The target is transcription factor Pcc1 from Archaea, and the starting binder is a nanobody (VHH); residues in each are numbered sequentially along the chain.

Target: MASCEARWVGERERAHALLSAIEADDPEMFTTELNELEDGQVELVVKVEGNSIPALQSTMDDLLACLAVAEASLDVIHD

Starting binder: DVQLVESGGGLVQPGGSLRLSCAASESISSTDDMAWYRQGPGEQRELVAVILREDFTVYADSVKGRFTISRDNAKNMVYLLMSNLRPEDTAVYYCNRYRGEPWGQGTQVTVSS

Modelled complex:
């Protein structure tokens, strides 16, 4: 069995926005956690599992696509 | 043409540490997904670590807790900090965009007592 986790640390509001975008795409492929950190930061963990390396890579590609869409939807323009 | 040059490999004892560097010839955007791969003797190239947009990080199970991927976009650099090295970590390490081509020459890491 192969598995991996993607981890992100940042502000609570952006973490919730990212989580919402990820869950809207395909929640069956991912499991997610939010962990509280110091000073109002949170850690978003997205876990991906597969029975083989090819399945794990396909799931990572789906996560990457979700992140790209979330980024474009939330705020790709930061002044 | 973006060229990626790996460096920092060497011979190290088990339990030791190395920091690999990957220099890009052109700007690496914060939205580029960058990865380290490795290929051991007689093996297929395998994904080791990825740093994704927004700086999400992903590690293969075999290196989780021992390796740390990072990047410095101002310097067009990607790094892999390797700790608690084991003989099975012996390989040529390659830097690339996630699922990118072509491949550089890589940097050899040898972990041997």
């Amino acid at each position: 069995m192969a598995s991996c986790e993607a981890r992100w640390v940042g502000e609570r509001e952006r973490a919730h926005a990212l989580l919402s975008a990820i869950e809207a795409d395909d929640p069956e492929m991912f499991t997610t956690e939010l962990n509280e950190l110091e000073d109002g930061q949170v850690e978003l963990v997205v876990k991906v599992e597969g029975n083989s390396i090819p399945a794990l890579q396909s799931t990572m590609d789906d996560l990457l696509a979700c992140l790209a869409v979330a980024e474009a939807s939330l705020d790709v323009i930061h002044d | 043409d973006v060229q990626l040059v790996e460096s920092g490999g060497g011979l190290v004892q088990p339990g030791g540490s190395l920091r690999l560097s990957c220099a890009a010839s052109e700007s690496i955007s914060s939205t580029d997904d960058m990865a380290w791969y490795r290929q051991g003797p007689g093996e297929q190239r395998e994904l080791v670590a990825v740093i994704l947009r927004e700086d999400f990080t992903v590690y293969a199970d075999s290196v989780k807790g021992r390796f740390t991927i990072s990047r410095d976009n101002a310097k067009n650099m990607v790094y892999l900090l390797m700790s608690n090295l084991r003989p099975e970590d012996t390989a040529v390490y390659y830097c690339n965009r996630y699922r990118g081509e072509p491949w550089g020459q890589g940097t050899q890491v040898t972990v041997s007592s």

Computed interface scores and modelled structures, not measured affinities, decide every outcome described here, and whether any of these designs really binds is unknown.

## Trial 1: position 53

The first variant had asparagine in place of Arg53, in the binder's CDR2. It ranked higher than the starting design and became the incumbent. Arg53 had rested against the target's Leu67, Ala68 and Glu71 and formed a salt bridge with Glu71. Asn53 made no steady contact of its own, and neighboring Glu54 lost its contacts with the target's Trp8, Arg14 and Glu71. In exchange, three binder residues gained backbone-to-backbone hydrogen bonds with the target: Asp55 with Val9, Tyr59 with Glu5, and Asp61 with Ser3. The likeliest reading is that this added backbone pairing outweighed the lost charge contacts.

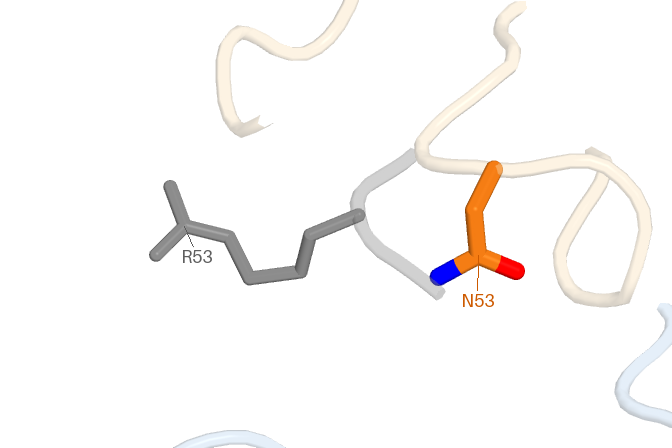
Asparagine in place of Arg53, with the old side chain in gray and the new one in orange; target residues are blue in these close-ups, but none lies close enough to be drawn here. Throughout, dashed lines are the polar contacts of just the one model drawn; the text follows the consensus of the predictions, so the two can differ.

## Trial 2: positions 57 and 98

Next came two mutations together: histidine in place of Thr57, in CDR2, and histidine in place of Tyr98, in CDR3. The calculation strongly disfavored the pair, so the incumbent stayed. Before the change, Thr57 shared a backbone-to-backbone hydrogen bond with the target's Arg7, and the Tyr98 ring lay against the target's Leu64. The model could not place either histidine reliably, so the new contacts cannot be read. Histidine is smaller and more polar than tyrosine, which may suit greasy Leu64 less well, but this variant alone cannot say which mutation did the harm.

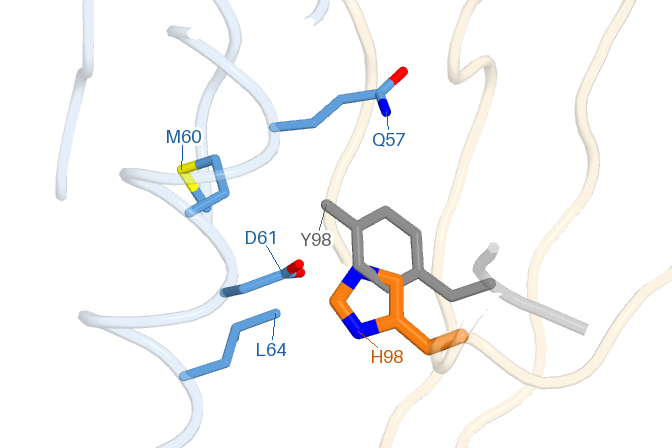
Histidine in place of Tyr98, with the target's Gln57, Met60, Asp61 and Leu64.

## Trial 3: position 98

This variant carried a single mutation, asparagine in place of Tyr98 in CDR3. Predicted affinity fell sharply, and the incumbent was kept. Tyr98 had been covering the target's Leu64, while Asn98 had no dependable position in the model. Asparagine is short, polar and without a ring, so it probably could not replace the tyrosine's contact with a hydrophobic side chain. Here the mutation stood alone, so the loss belongs to position 98.

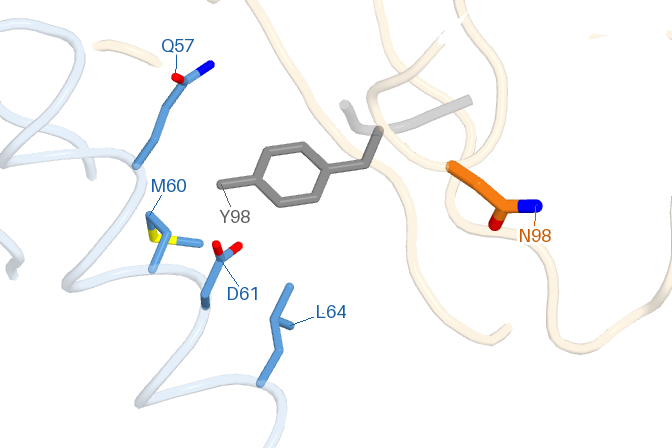
Asparagine in place of Tyr98, laid onto the earlier design's pose, with the target's Gln57, Met60, Asp61 and Leu64.

## Trial 4: position 59

Isoleucine in place of Tyr59, near the end of CDR2, was the next mutation. By the model, this variant was more likely to bind, and it became the new incumbent. Tyr59 had met the target through its backbone, in a hydrogen bond with the backbone of Glu5, and Ile59 kept that bond. The only other recorded change was that the binder's Asp61 now touched the target's Cys4. These contacts do not really explain the gain; they show only that the tyrosine side chain was not needed for the backbone pairing.

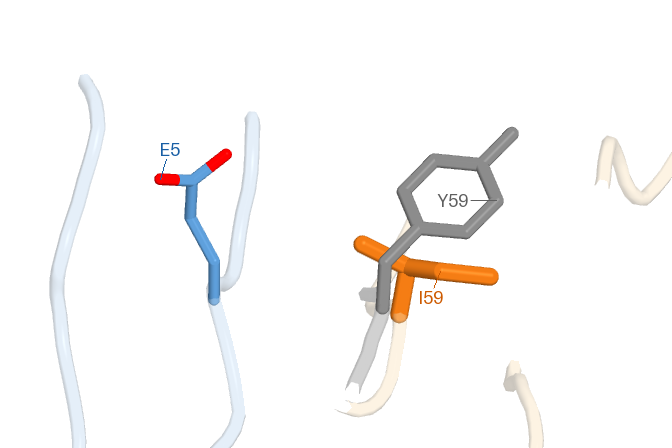
Isoleucine in place of Tyr59, with the target's Glu5.

## Trial 5: position 99

The mutation here was isoleucine in place of Arg99, in CDR3. The variant ranked lower, and the incumbent remained. Arg99 had paired its positive charge with the target's Asp61 in a salt bridge, whereas Ile99 had only a faint contact with that residue. Elsewhere, the binder's Tyr98 picked up contact with the target's Met60, while its Glu46 lost contact with Ile53. An uncharged, greasy side chain is a poor partner for an aspartate, which may account for part of the drop.

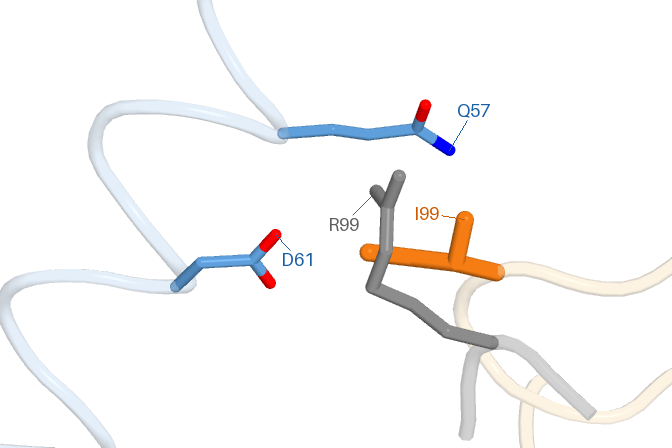
Isoleucine in place of Arg99, with the target's Gln57 and Asp61.

## Trial 6: position 58

This variant had tyrosine in place of Val58, in CDR2. It was heavily disfavored by the calculation and was not carried forward. Val58 had nestled against the target's Cys4, Ala6 and Met60, a set of mostly small or greasy neighbors. Tyr58 could not be placed with any confidence, so its own contacts are unknown. Tyrosine is much larger than valine, and a plausible inference is that the space beside those three residues could not take the extra bulk.

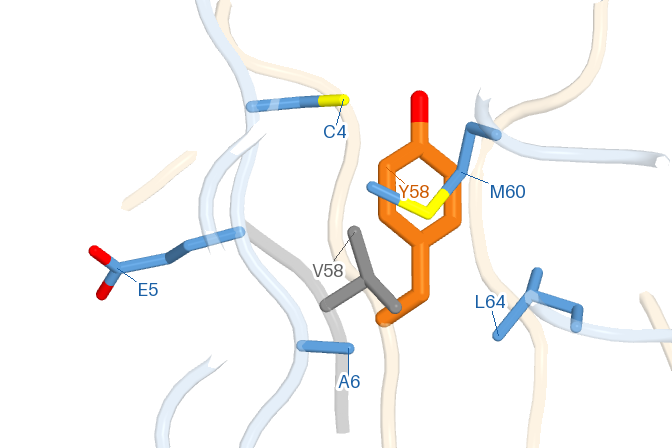
Tyrosine in place of Val58, with the target's Cys4, Glu5, Ala6, Met60 and Leu64.

## Trial 7: positions 55 and 99

Two mutations arrived together: asparagine in place of Asp55, in CDR2, and glycine in place of Arg99, in CDR3. Predicted affinity rose, and the double variant became the incumbent. Asn55 kept what Asp55 had, a backbone-to-backbone hydrogen bond with the target's Val9 and side-chain contact with the same residue. Gly99 touched nothing steadily, so the salt bridge with the target's Asp61 was gone, as it had been with isoleucine. Losing that bridge therefore did not rule out a better ranking, but the contacts do not show which mutation brought the gain.

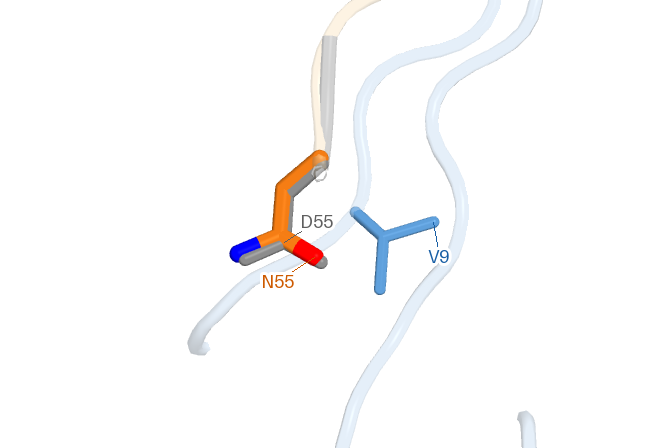
Asparagine in place of Asp55, with the target's Val9.

## Trial 8: position 98

Threonine in place of Tyr98, in CDR3, was tried next. The variant ranked far lower, leaving the incumbent in place. By this stage the Tyr98 side chain was hydrogen-bonded to the backbone of the target's Gln57 and to Asp61, and it also lay against Asp61 and Leu64. Thr98 kept only a slight contact with Asp61. Threonine has a hydroxyl group, but it is much smaller than tyrosine and has no ring, so it probably could not span the same set of contacts.

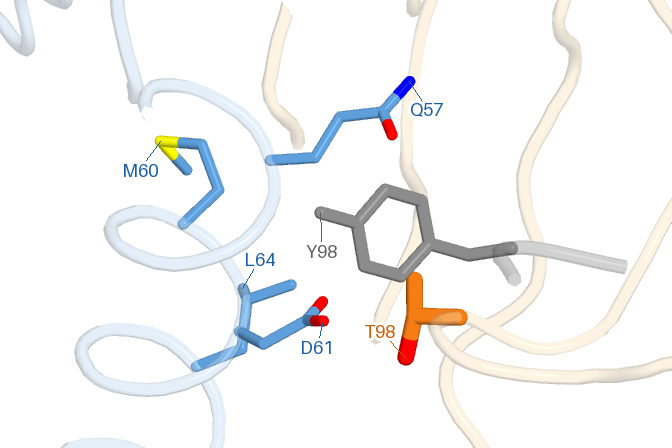
Threonine in place of Tyr98, with the target's Gln57, Met60, Asp61 and Leu64.

## Trial 9: position 55

The mutation was glycine in place of Asn55, in CDR2. By the model, the variant was much less likely to bind, and the incumbent held. Asn55 had joined its backbone to that of the target's Val9 and laid its side chain against the same residue. The model was not sure where Gly55 sat. Glycine has no side chain to offer Val9 and makes a chain more flexible, and either property could have weakened this stretch of CDR2.

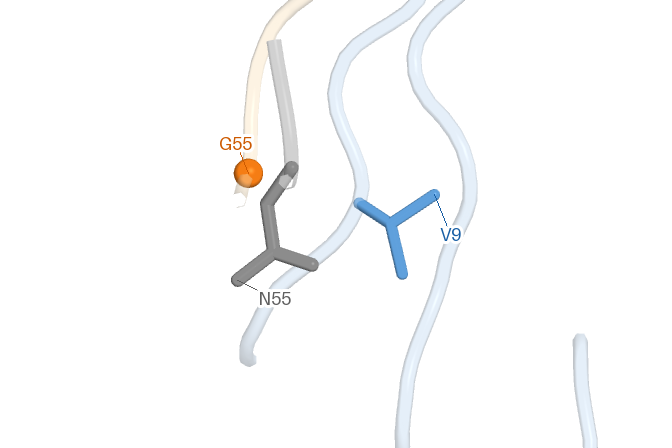
Glycine in place of Asn55, with the target's Val9.

## Trial 10: position 33

This variant had tyrosine in place of Asp33, in CDR1. The calculation favored it, and it became the incumbent. Asp33 had made no steady contact with the target. Tyr33 lay against the target's Leu64 and Ala68, and its side chain formed a hydrogen bond to the backbone of Leu64. The binder's Tyr98 also gained contacts with Met60 and the backbone of Asp61, though its Leu52 lost its contact with Leu64. An aromatic ring suits a greasy helix surface better than a charged aspartate does, which fits the improvement.

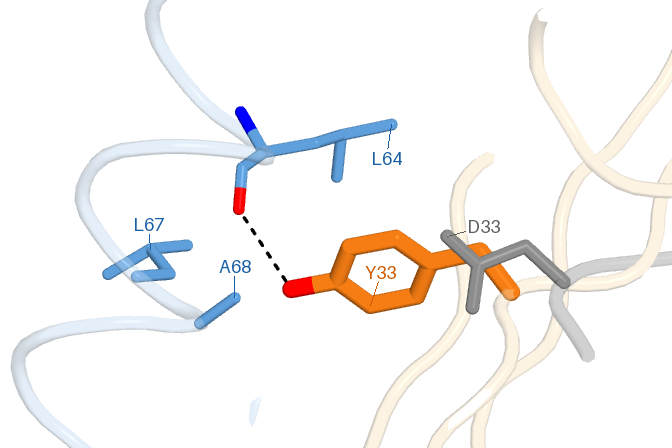
Tyrosine in place of Asp33, with the target's Leu64, Leu67 and Ala68.

## Trial 11: position 31

Serine in place of Thr31, also in CDR1, came next. The ranking was essentially unchanged, so the incumbent stayed. Neither Thr31 nor Ser31 made a steady contact with the target. In the new model, the binder's Tyr33 no longer touched Ala68 and its Tyr98 no longer touched Met60, yet the prediction hardly moved. The two side chains are similar, both small and both carrying a hydroxyl, so a neutral result at a spot away from the target is unsurprising.

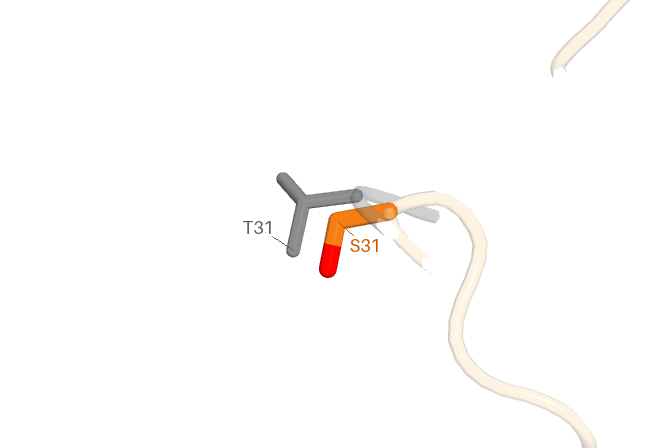
Serine in place of Thr31, with no target residue close enough to be drawn.

## Trial 12: position 33

The next mutation was alanine in place of Tyr33, in CDR1. Predicted affinity fell, and the variant was set aside. Tyr33 had covered the target's Leu64 and Ala68 and hydrogen-bonded to the backbone of Leu64; Ala33 reached none of them steadily. Alanine has neither ring nor hydroxyl, so the loss of those contacts is the natural explanation.

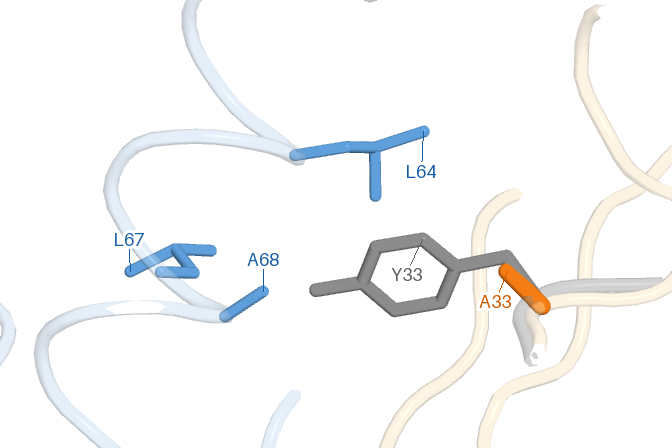
Alanine in place of Tyr33, with the target's Leu64, Leu67 and Ala68.

## Trial 13: positions 33 and 50

Two mutations were combined: tryptophan in place of Tyr33, in CDR1, and glycine in place of Val50, at the start of CDR2. The pair ranked far lower, and the incumbent was retained. Trp33 still lay against the target's Leu64 but lost the contact with Ala68 and the hydrogen bond to the backbone of Leu64. Val50 had only grazed Leu64, and Gly50 gave up even that. Tryptophan's greater bulk and glycine's missing side chain could each have contributed, and nothing here separates them.

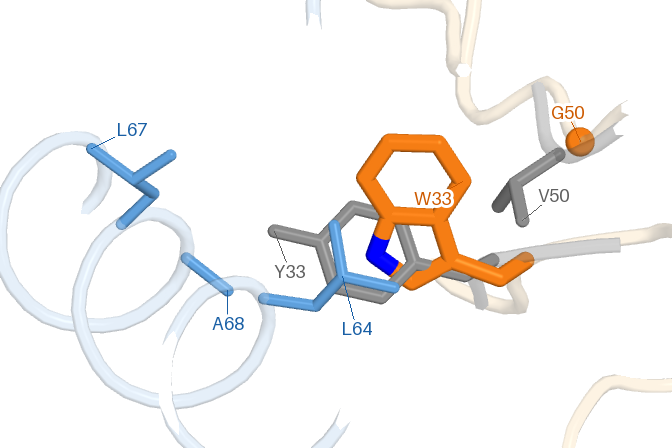
Tryptophan in place of Tyr33 and glycine in place of Val50, with the target's Leu64, Leu67 and Ala68.

## Trial 14: position 98

This variant had phenylalanine in place of Tyr98, in CDR3. It was strongly disfavored, so the incumbent did not change. Phe98 still lay against the target's Met60, Asp61 and Leu64, just as Tyr98 had. What disappeared were the side-chain hydrogen bonds to Asp61 and to the backbones of Gln57 and Asp61, and the binder's Tyr33 also lost its bond to the backbone of Leu64. Phenylalanine is tyrosine without the hydroxyl, so the drop suggests that the ring alone is not enough here.

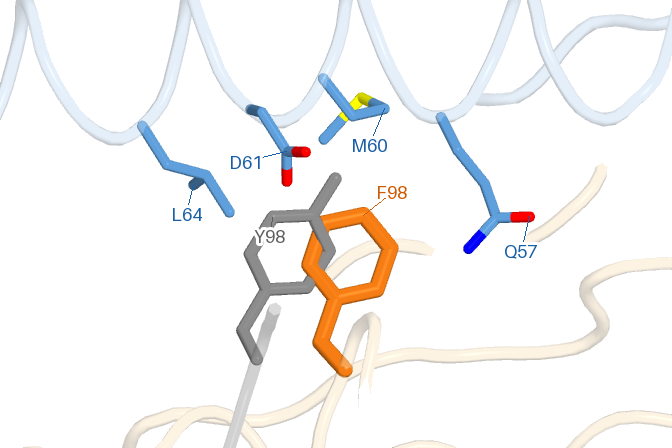
Phenylalanine in place of Tyr98, with the target's Gln57, Met60, Asp61 and Leu64.

## Trial 15: position 55

Serine in place of Asn55, in CDR2, was the next mutation. It ranked about level with the incumbent, which was kept. Ser55 held on to the backbone-to-backbone hydrogen bond with the target's Val9 and added one from its side chain to the Val9 backbone, in place of Asn55's side-chain packing. Serine, like asparagine, is small and polar, which may be why the exchange cost nothing.

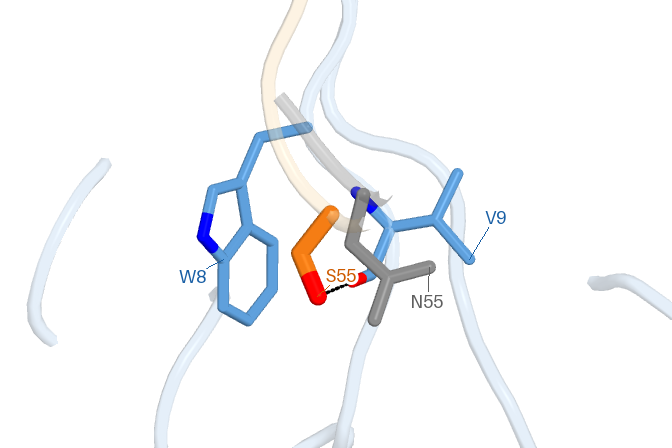
Serine in place of Asn55, with the target's Trp8 and Val9.

## Trial 16: positions 53 and 57

Two CDR2 mutations came together: arginine in place of Asn53, restoring the starting residue, and asparagine in place of Thr57. The variant was more likely to bind, by the model, and became the incumbent. Arg53 formed a salt bridge with the target's Glu71, where Asn53 had made no steady contact. Asn57 kept the backbone-to-backbone hydrogen bond with Arg7, and the binder's Phe56 now also touched Glu71. The opposite charges of Arg53 and Glu71 offer a plausible reason for the gain, but a contribution from Asn57 cannot be excluded.

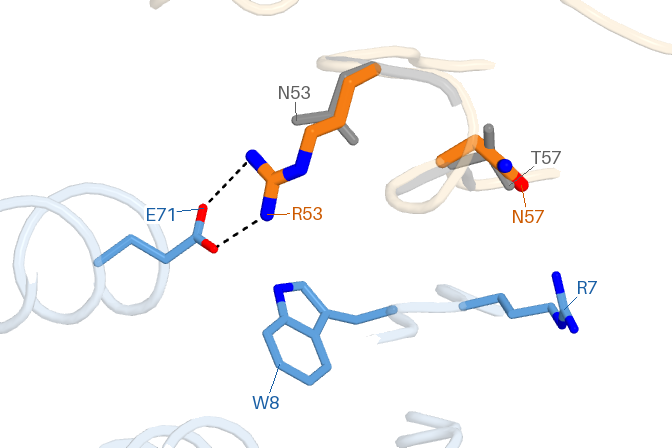
Asparagine in place of Thr57 and arginine in place of Asn53, with the target's Arg7, Trp8 and Glu71.

## Trial 17: position 56

Leucine in place of Phe56, in CDR2, was the mutation here. The variant ranked lower, and the incumbent stood. Phe56 had touched the target's Trp8, Leu67 and Glu71; Leu56 kept the first two but lost Glu71. The binder's Asn55 gained a side-chain hydrogen bond to the backbone of Val9, evidently without making up the difference. Leucine is greasy but smaller and has no aromatic ring, so it probably filled this site less completely.

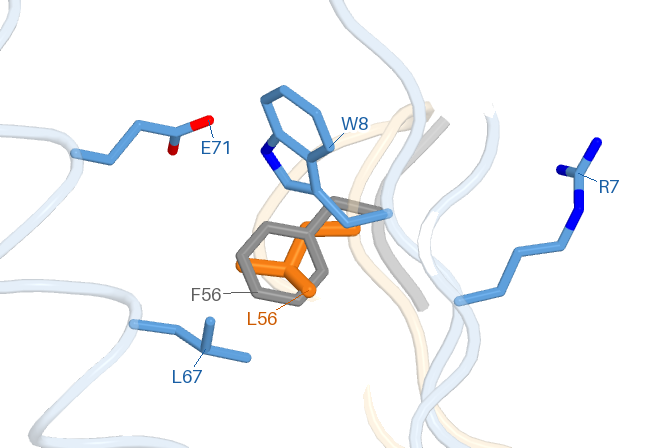
Leucine in place of Phe56, with the target's Arg7, Trp8, Leu67 and Glu71.

## The best design

The best design overall was the variant from trial 16, predicted to be far better than the start. It differs by five mutations: Tyr33, Asn55, Asn57, Ile59 and Gly99. Position 53 is arginine again, as it was at the outset.

Final binder: DVQLVESGGGLVQPGGSLRLSCAASESISSTDYMAWYRQGPGEQRELVAVILRENFNVIADSVKGRFTISRDNAKNMVYLLMSNLRPEDTAVYYCNRYGGEPWGQGTQVTVSS

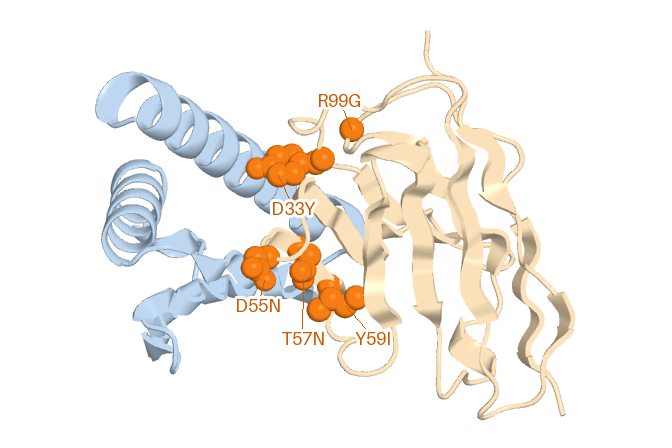
The whole final complex, with the target in pale blue, the binder in pale orange, and the side chains that differ from the start as orange spheres.

## What this target wants from a binder

The predictions favor a binder that does two things at once: cover the greasy helix surface around the target's Met60, Leu64, Leu67 and Ala68, and pair its CDR2 backbone with the target strand running from Ser3 to Val9.

Position 98 carries the clearest lesson. The model favors tyrosine, with both its ring and its hydroxyl: asparagine, threonine and phenylalanine each ranked far lower alone, as did histidine alongside a second mutation. Position 33 also favors tyrosine, over both aspartate and alanine; tryptophan did badly, but only together with glycine at position 50.

Along CDR2, position 56 favors phenylalanine over leucine, and position 58 favors compact valine over bulky tyrosine. Position 55 seems to need a small polar side chain, with asparagine and serine about equal and glycine best avoided. Isoleucine is preferred to tyrosine at position 59, for reasons the contacts leave open. Asparagine at position 57 sits in the best design, though its own effect was never isolated.

Charge needs more care. The target presents acidic Glu71 and Asp61, but a salt bridge to either was no guarantee of a better prediction. Arginine at position 53 lost to asparagine at first, then returned in a winning pair once other residues had changed. At position 99, isoleucine ranked below arginine, while glycine was accepted alongside Asn55. The predictions therefore favor securing the aromatic contacts and the backbone pairing first, then testing charged residues again as the surroundings change.